Fitting an antibody Fv to a NIPSNAP domain-containing protein from Leifsonia

This site asks a binder to handle several kinds of chemistry at once. The target, a NIPSNAP domain-containing protein from Leifsonia, presents arginines and glutamates alongside nonpolar side chains and exposed backbone. Covering a polar group strips away its water, so an antibody has to offer something in exchange. All structures and outcomes here come from computational prediction, and none has been tested experimentally.

The target sequence is: MITCVVHYTIDPAKIGAFEEFAAAWIRLVNRHGGEHHGYFLPGEGASDQALALFTFPSLAAYERYRQLFGVDPEFIAADRIRDESGCVIRYDRTFMRPLLPRDLQTLEAD

The starting Fv is: VH: EVQLVESGGGLIQPGGSLRLSCAASGLDLDFFDMHWVRQAPGKGLEWVSVLDGEGDEDYADSVKGRFTISRNNSKNTLYLQMNSLRAEDTAIYYCARKVLGTLGSWGQGTLVTVSS VL: DIQMTQSPSSVSASVGDRVTITCRASQGNDDHQAWYQQKPGKAPQLLIYAASQHASGVPPRFSGSGSGTDFTLTITSLQPEDFASYYCQQAGFANPVTFGGGTKVEIK

Predicted starting complex, target first:
Amino acid sequence: MITCVVHYTIDPAKIGAFEEFAAAWIRLVNRHGGEHHGYFLPGEGASDQALALFTFPSLAAYERYRQLFGVDPEFIAADRIRDESGCVIRYDRTFMRPLLPRDLQTLEAD
Amino acid sequence: EVQLVESGGGLIQPGGSLRLSCAASGLDLDFFDMHWVRQAPGKGLEWVSVLDGEGDEDYADSVKGRFTISRNNSKNTLYLQMNSLRAEDTAIYYCARKVLGTLGSWGQGTLVTVSS
Amino acid sequence: DIQMTQSPSSVSASVGDRVTITCRASQGNDDHQAWYQQKPGKAPQLLIYAASQHASGVPPRFSGSGSGTDFTLTITSLQPEDFASYYCQQAGFANPVTFGGGTKVEIK
């Protein structure tokens, strides 16, 4: 299991567009071989920082998922939200080994 | 914890209608592709329908035009409206959510019996 | 649409036996290939996803393998609780889900 952590610097004036972008990507991850743990939006402190976490079975599985970017119409449409609004100023990705309570692990834990 | 609980099954005559419900907790249906899968007595699993997070729907050929999938986000509940029921629709009906590219969470099922 | 051919349809086995179930898909998508276990009177439960990954709580005696169009579920030392039906599944890009015909594992 590998967790992708995406740190965003966003334009606070465009938070509504960012939320729409985020919702689209949650669905795409869950549909295409991952489990999304959600987006974390500005609350207290910095107004322009956001975080997303999602998990794939491996880096190889994530790489196959990435092959849909720029090709699949749903992925193109999700990227268009970002590109047309300018809601994301920059982002970076870090791949981490998850250490989660049972309720947050991939697939249903009972 | 994720829970899916189906209800609304029962005995119905051919040509009748039923609406199945799948109440979800521990997840927001809006973020998942939600599926109905059925299993006739003594038979295997048969996919029935999907409603994706964007609201697009699809159906198995055997149920197209008779079944309608929908959801109510404020109740976090998935529905299957079944019209013009036939004997071959007799089955246990399960709801399931798609995650990791597969049906990772399943309800316990609700029995629909279509018989004279 | 993906067609799935699963074999055998049933197998009689004893506790401790090695059991192998095969599934052939008309087209491959390893990230969406899964195996389900279903005990009598119960809902299916996810056993293996992405061809070879264990769902939560699945014992190591279960293993999934294969790629492309040919997939295998192996139980290396059958236990009493493993007598159940097993289904392979693959989803296409466009959300339809296709199940194999199932394999019933019975006590000999």
């Amino acid at each position: 299991m590998i967790t992708c952590v995406v740190h965003y610097t966003i334009d606070p004036a465009k938070i509504g567009a960012f939320e729409e972008f985020a919702a689209a990507w949650i669905r795409l991850v869950n549909r295409h071989g991952g489990e999304h743990h959600g987006y974390f939006l500005p609350g207290e402190g910095a107004s322009d920082q956001a975080l997303a976490l999602f998990t794939f079975p491996s880096l190889a599985a994530y790489e196959r998922y990435r092959q849909l970017f720029g090709v699949d119409p749903e992925f193109i449409a999700a990227d268009r939200i970002r590109d047309e609004s300018g809601c994301v100023i920059r982002y970076d990705r870090t791949f981490m080994r998850p250490l989660l309570p049972r309720d947050l692990q991939t697939l249903e834990a009972d | 914890e994720v829970q899916l609980v189906e209800s609304g099954g029962g005995l119905i005559q051919p040509g009748g209608s039923l609406r199945l419900s799948c109440a979800a907790s521990g997840l927001d249906l809006d973020f998942f592709d939600m599926h109905w899968v059925r299993q006739a007595p003594g038979k295997g699993l048969e996919w029935v329908s999907v409603l994706d997070g964007e609201g697009d729907e699809d159906y198995a050929d055997s149920v197209k035009g008779r079944f309608t999938i929908s959801r109510n986000n404020s109740k976090n509940t998935l529905y299957l409206q079944m019209n013009s029921l036939r004997a071959e629709d007799t089955a246990i009906y399960y709801c399931a959510r798609k995650v990791l590219g597969t049906l990772g969470s399943w309800g316990q099922g609700t029995l629909v019996t279509v018989s004279s | 649409d993906i067609q799935m051919t699963q074999s055998p349809s049933s197998v009689s086995a004893s506790v401790g036996d090695r059991v192998t179930i095969t599934c052939r898909a008309s087209q491959g998508n390893d990230d969406h290939q899964a195996w389900y276990q279903q005990k009598p009177g119960k809902a299916p439960q996810l056993l293996i996803y992405a061809a070879s990954q264990h769902a939560s709580g699945v014992p190591p005696r279960f293993s999934g393998s294969g790629s492309g169009t040919d997939f295998t579920l192996t139980i290396t030392s059958l236990q009493p609780e493993d007598f159940a039906s097993y289904y392979c599944q693959q989803a296409g890009f466009a959300n339809p889900v296709t199940f194999g015909g199932g394999t019933k594992v019975e006590i000999k």

HC and LC mark the binder's heavy and light chains, and residues without a chain label belong to the target. Numbering is sequential along each chain and follows no antibody scheme.

In the starting model, HC Asp30 forms a salt bridge with Arg27, HC Asp33 and HC Glu54 with Arg31, and LC Asp31 with Arg64. HC Phe31 rests on the helical residues Ala23 and Ile26. In CDR-H3, HC Leu100 makes a backbone hydrogen bond with Gly34 and lies against Glu35 and Leu107, while LC Tyr49 covers Pro57 and Leu107. Each step is built on, and compared with, the best design so far, called the template.

Step 1, HC Phe31Thr/Asp52Glu/Gly53Ala, ranks far lower. It removes the ring from Ala23 and Ile26, lengthens an acid already near Glu74, and adds a methyl beside Arg27 and Arg31. Any of these could be costly, but the variant cannot be placed reliably on the target, so its contacts are unknown.

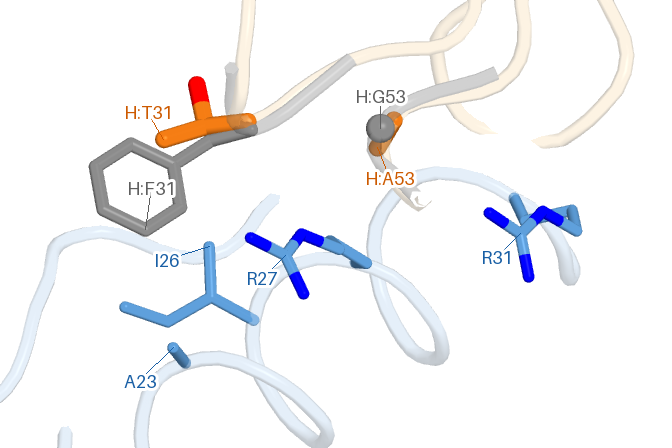
HC Phe31Thr/Gly53Ala is overlaid on the template's pose near Ala23, Ile26, Arg27 and Arg31, with old side chains gray, new ones orange and target residues blue. Here and below, any dashes link polar atoms that lie close in one sampled model; the description keeps to bonds found in a majority of the models.

Step 2 combines HC Leu100Trp/Ser105Asn with LC Asp31Leu and is expected to hurt badly. No dependable complex emerges. Tryptophan may be too bulky beside Gly34 and Glu35, and LC Leu31 cannot form the salt bridge to Arg64. HC Ser105 has no regular contact to lose.

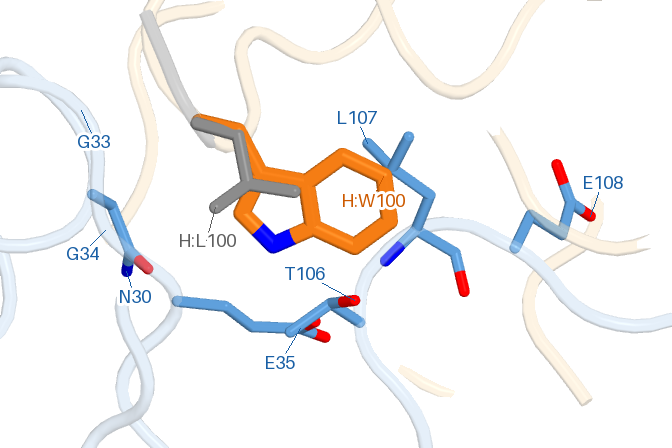
HC Leu100Trp is superimposed on the template's pose beside Gly34, Glu35 and Leu107.

With step 3, LC Tyr49Phe, the modelled interface improves. This framework ring stays on Pro57 and trades Leu107 for Met1. Only a hydroxyl is removed, which suggests that the patch prefers a wholly nonpolar partner. The variant becomes the template.

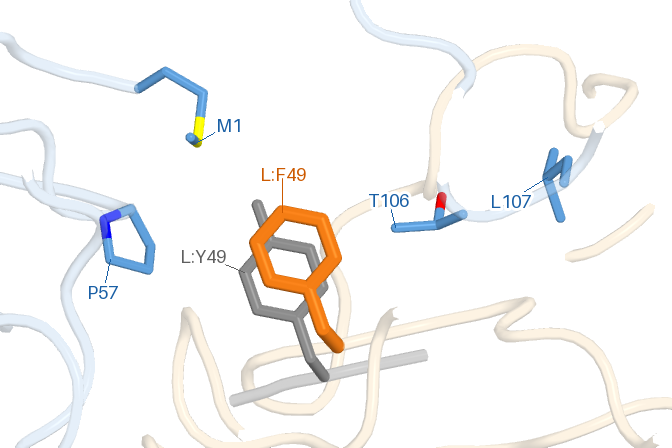
LC Tyr49Phe is shown with Met1, Pro57 and Leu107.

Step 4, LC Phe49Ile/Gln53Lys/Gly92Ala, ranks higher and is carried forward. LC Ile49 leaves Met1 and Pro57 for Leu107, LC Lys53 lies on Pro57 as the glutamine does, and LC Ala92 makes no lasting contact. Elsewhere, HC Arg97 gains a salt bridge with Glu35, HC Leu100 reaches Pro57 and HC Asp52 meets Arg31. The Fv may be settling differently, and no single substitution can take the credit.

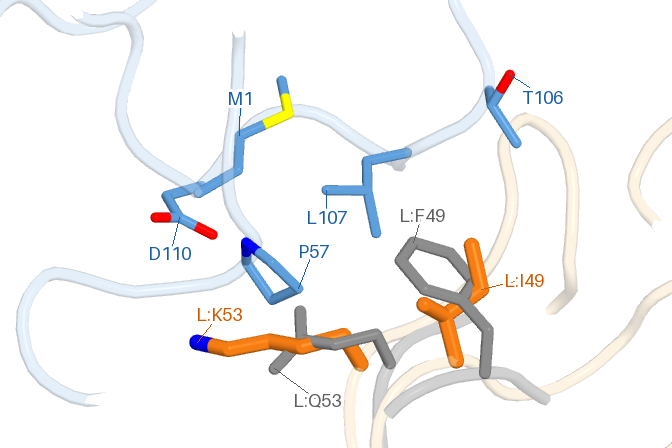
LC Phe49Ile/Gln53Lys is shown near Met1, Pro57 and Leu107.

In step 5, LC Asp31Glu/Phe93Leu/Ala94Leu, the modelled interface deteriorates. The longer acid still pairs with Arg64. In CDR-L3, however, LC Leu93 keeps target His32 but loses Leu68, and LC Leu94 gives up the alanine's contact with Arg31. The bridge from HC Arg97 to Glu35 also disappears, so several losses may be adding up.

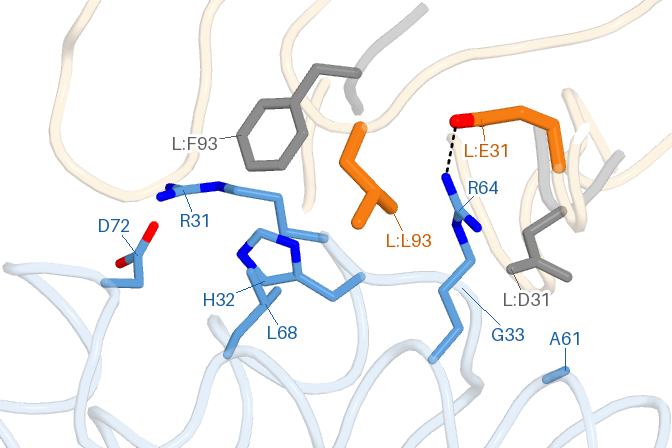
LC Asp31Glu/Phe93Leu appears with target His32, Arg64 and Leu68.

Step 6, HC Phe31Ser/Phe32Leu with LC Ser56Tyr, ranks much lower and yields no trustworthy binding geometry. In the template, the two HC rings cover Ala23, Ile26 and Asn30, while LC Ser56 sits against Thr106 and bonds to its backbone. Lost helix packing and crowding at Thr106 are both plausible causes.

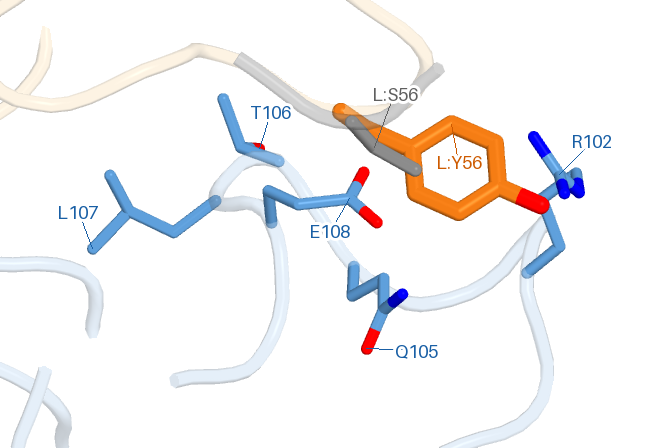
LC Ser56Tyr is laid onto the template's pose among Arg102, Gln105, Thr106, Leu107 and Glu108.

Step 7, HC Leu100Phe with LC Ser56Ile/Phe93Ser, is expected to help and becomes the template. HC Phe100 keeps the leucine's contacts, including the Gly34 backbone bond, and extends to Gly33, Thr55, Phe56, Thr106 and Leu107. LC Ile56 retains the backbone bond to Thr106 while spreading over Arg102, Gln105, Leu107 and Glu108. LC Ser93 loses Leu68 and only grazes target His32. In addition, HC Gly101 gains a backbone bond with Asn30 and HC Lys98 meets Arg31, although HC Arg97 loses its salt bridge. Broader packing around existing backbone bonds is a likely explanation, but the contributions cannot be separated.

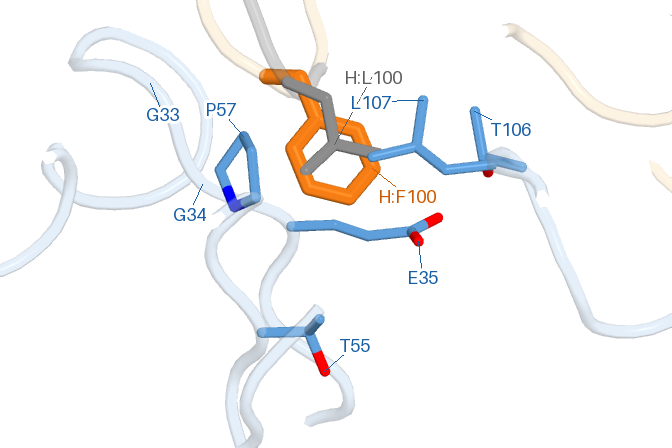
HC Leu100Phe is shown among Gly34, Glu35, Thr55, Pro57, Thr106 and Leu107.

After step 8, HC Phe32Thr/Gly53Arg/Phe100Arg, the modelled interface deteriorates sharply, leaving no credible placement. Rings are removed from both Asn30 and the Gly34 patch, and HC Arg53 brings positive charge to a position bordering Arg27 and Arg31. Poorer packing and repulsion could both contribute.

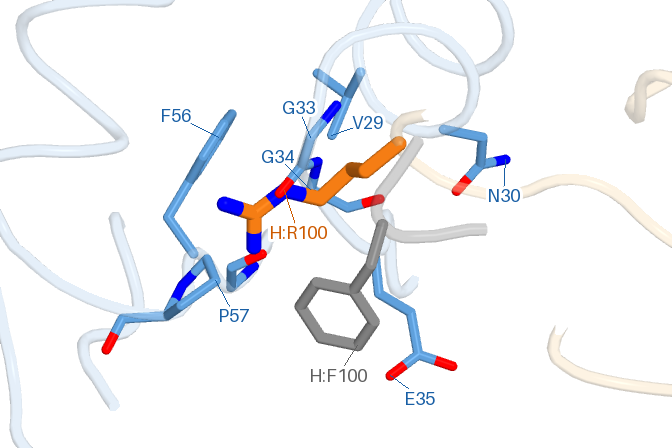
HC Phe100Arg is overlaid on the template's pose near Asn30, Gly34, Glu35 and Pro57.

Step 9 joins HC Glu54Met to LC Ala92Tyr/Asn95Ser and ranks lower. The methionine touches Arg27 and Glu74 but cannot keep the salt bridge with Arg31. LC Tyr92 gains hydrogen bonds and packing with Arg64, and LC Ser95 brushes Arg31. These gains apparently fail to offset the losses, which include the bond from HC Gly101 to Asn30.

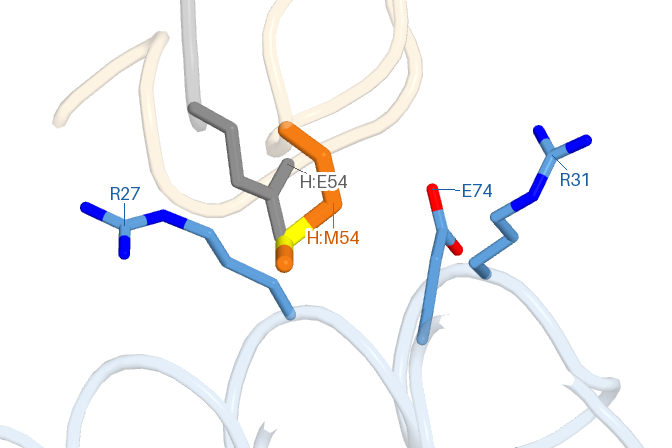
HC Glu54Met is shown with Arg27, Arg31 and Glu74.

Step 10, HC Glu54Met with LC Asp31Gly/His54Leu, is expected to hurt. LC Leu54 preserves the histidine's packing and backbone bond with Glu108. The likelier cost is the removal of the acids that pair with Arg31 and Arg64, since their replacements hardly reach the target.

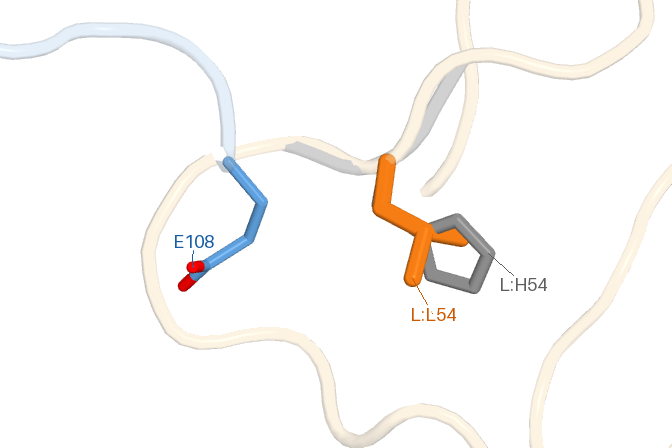
LC His54Leu is shown beside Glu108.

Step 11, HC Phe100Lys alone, ranks far below the template. Lysine keeps the Gly34 backbone bond and even forms a salt bridge with Glu35, but it loses Gly33, Thr55, Phe56, Pro57, Thr106 and Leu107. An ion pair seems a poor exchange for nonpolar coverage here, perhaps because the amine must shed water to fit.

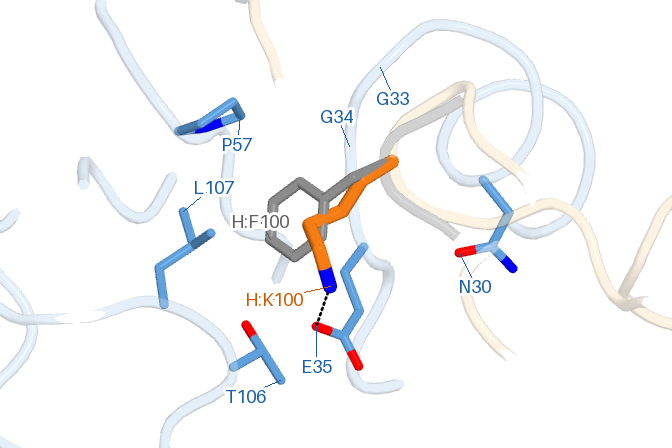
HC Phe100Lys appears with Gly34, Glu35, Pro57 and Leu107.

The modelled interface deteriorates with step 12, LC Ile56Thr/Ser93Ala/Ala94Gly. LC Thr56 stays on Arg102 and adds hydrogen bonds to the backbone of Gln105 and Thr106, yet loses the isoleucine's packing from Gln105 to Glu108. LC Ala93 no longer grazes target His32, and LC Gly94 loses Arg31. Reduced packing in either binder loop could explain the result.

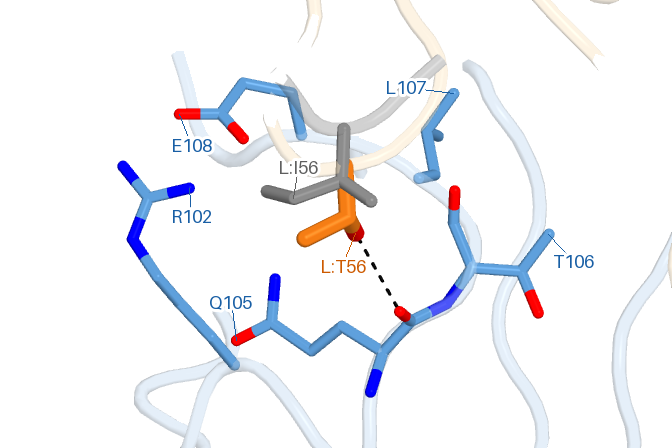
LC Ile56Thr is shown against Arg102 and the stretch from Gln105 to Glu108.

Step 13, LC Ile49Arg, is expected to hurt severely. The arginine leaves Leu107 and merely skims Met1 and Pro57. CDR-H3 is affected too, with HC Lys98 losing Arg31, HC Phe100 losing Thr106 and HC Gly101 losing its bond to Asn30. A long charged side chain probably cannot settle on this nonpolar patch and disturbs its neighbours.

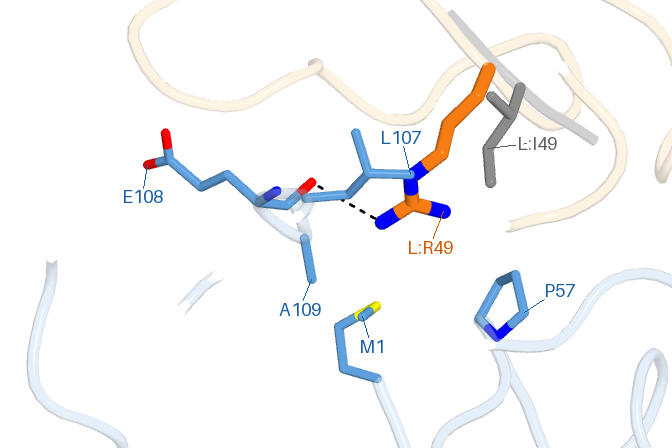
LC Ile49Arg is shown near Met1, Pro57 and Leu107.

Step 14, HC Phe31Arg, ranks much lower. The contacts with Ala23 and Ile26 survive, as does the backbone bond to Asn30. However, the new positive charge sits near Arg27, and HC Asp30 loses its salt bridge to that residue. This points to an electrostatic penalty even though packing persists.

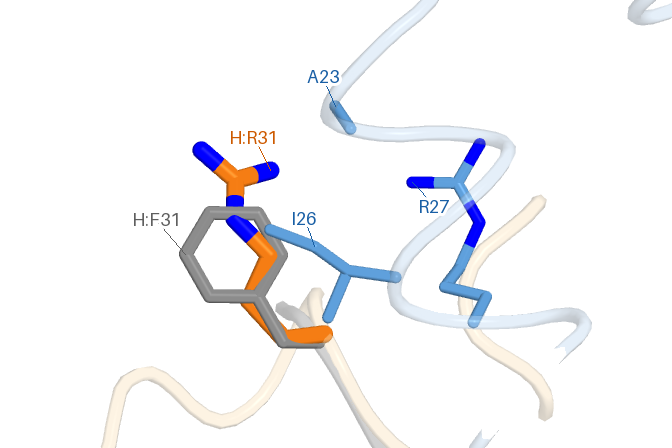
HC Phe31Arg appears beside Ala23, Ile26 and Arg27.

Step 15, HC Phe100Val, ranks about level, and the template is retained. Valine covers less of the target but holds the Gly34 bond and still meets Glu35, Thr106 and Leu107, while HC Val99 picks up Thr106. Nonpolar contact with this core seems sufficient without the ring's extra reach.

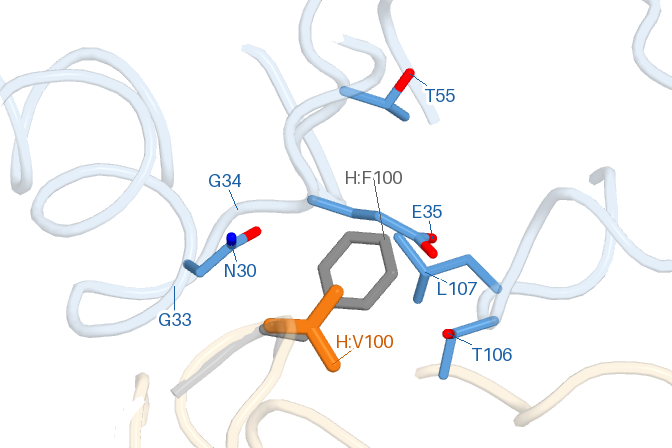
HC Phe100Val is shown with Gly34, Glu35, Thr106 and Leu107.

With step 16, HC Phe100Asn, the modelled interface deteriorates greatly. Asparagine keeps the Gly34 bond and adds one to the backbone of Gly33, but the ring's packing vanishes. LC Ile49 also loses Leu107, and LC His54 loses Glu108. Since the similarly sized valine is tolerated, polarity is the probable problem.

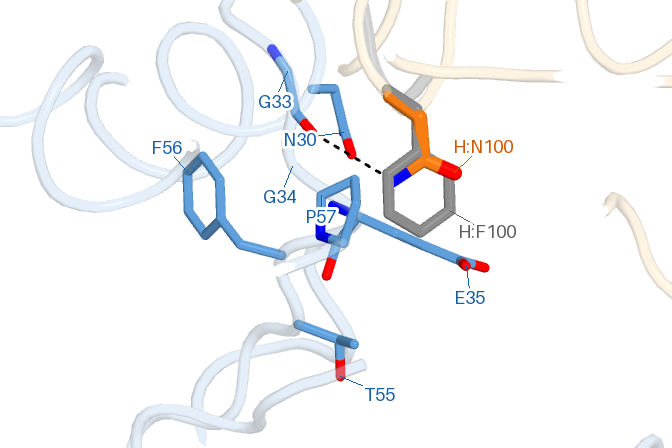
HC Phe100Asn is shown among Gly33, Gly34, Glu35 and Pro57.

Step 17, HC Glu54Met by itself, is expected to hurt. The salt bridge to Arg31 is gone, and methionine makes only glancing contact with Arg27 and Glu74. This isolates a cost that probably also contributes in steps 9 and 10.

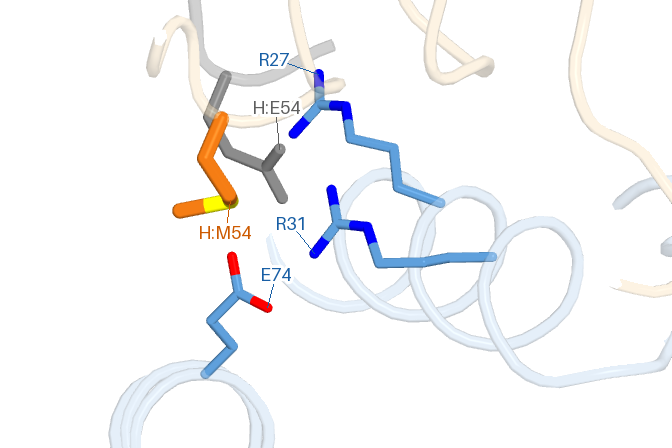
HC Glu54Met appears near Arg27, Arg31 and Glu74.

Step 18, HC Val99Thr/Phe100Leu with LC His32Tyr, leaves the ranking essentially unchanged and is not carried forward. HC Leu100 keeps the Gly34 bond and the same core contacts as valine. HC Thr99 loses Glu35, while LC Tyr32 turns a faint contact with target His32 into packing and a hydrogen bond. These effects may cancel, or each may be small.

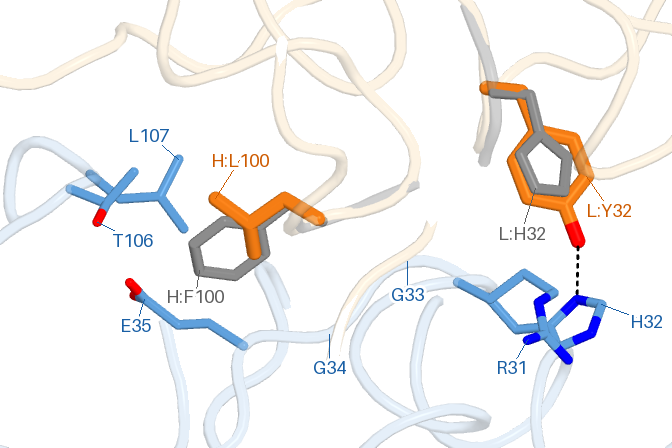
HC Phe100Leu and LC His32Tyr are shown with target His32, Gly34, Glu35, Thr106 and Leu107.

The best design overall is the template from step 7, which ranks far higher than the start. It carries HC Leu100Phe and LC Tyr49Ile/Gln53Lys/Ser56Ile/Gly92Ala/Phe93Ser, and its interface is predicted with confidence.

Its sequence is: VH: EVQLVESGGGLIQPGGSLRLSCAASGLDLDFFDMHWVRQAPGKGLEWVSVLDGEGDEDYADSVKGRFTISRNNSKNTLYLQMNSLRAEDTAIYYCARKVFGTLGSWGQGTLVTVSS VL: DIQMTQSPSSVSASVGDRVTITCRASQGNDDHQAWYQQKPGKAPQLLIIAASKHAIGVPPRFSGSGSGTDFTLTITSLQPEDFASYYCQQAASANPVTFGGGTKVEIK

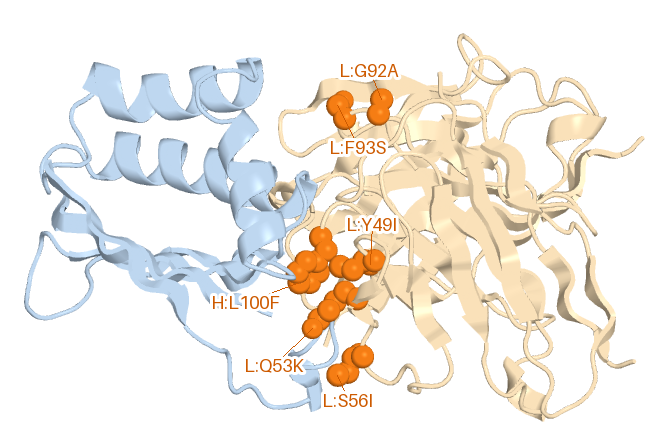
The whole final complex shows the target in pale blue and the binder in pale orange, with side chains that differ from the start as orange spheres.

Against this target, the predictions favor nonpolar side chains around Gly34, Pro57 and Leu107. At HC position 100, phenylalanine, valine and probably leucine serve comparably, while lysine and asparagine fare far worse. LC position 49 suits isoleucine or phenylalanine. Isoleucine at LC position 56 fits the loop around Thr106, though it is only assessed alongside other substitutions. Backbone hydrogen bonds to Asn30, Gly34, Thr106 and Glu108 frame this packing.

Along the target's helices, the predictions favor keeping HC Phe31 on Ala23 and Ile26, and acids opposite the arginines: HC Asp30 at Arg27, HC Asp33 and HC Glu54 at Arg31, and LC Asp31 at Arg64. Of these acids, only HC Glu54 is tested alone. The models argue against arginine at HC position 31 or LC position 49, and against giving up nonpolar packing at HC position 100 for an extra hydrogen bond or salt bridge.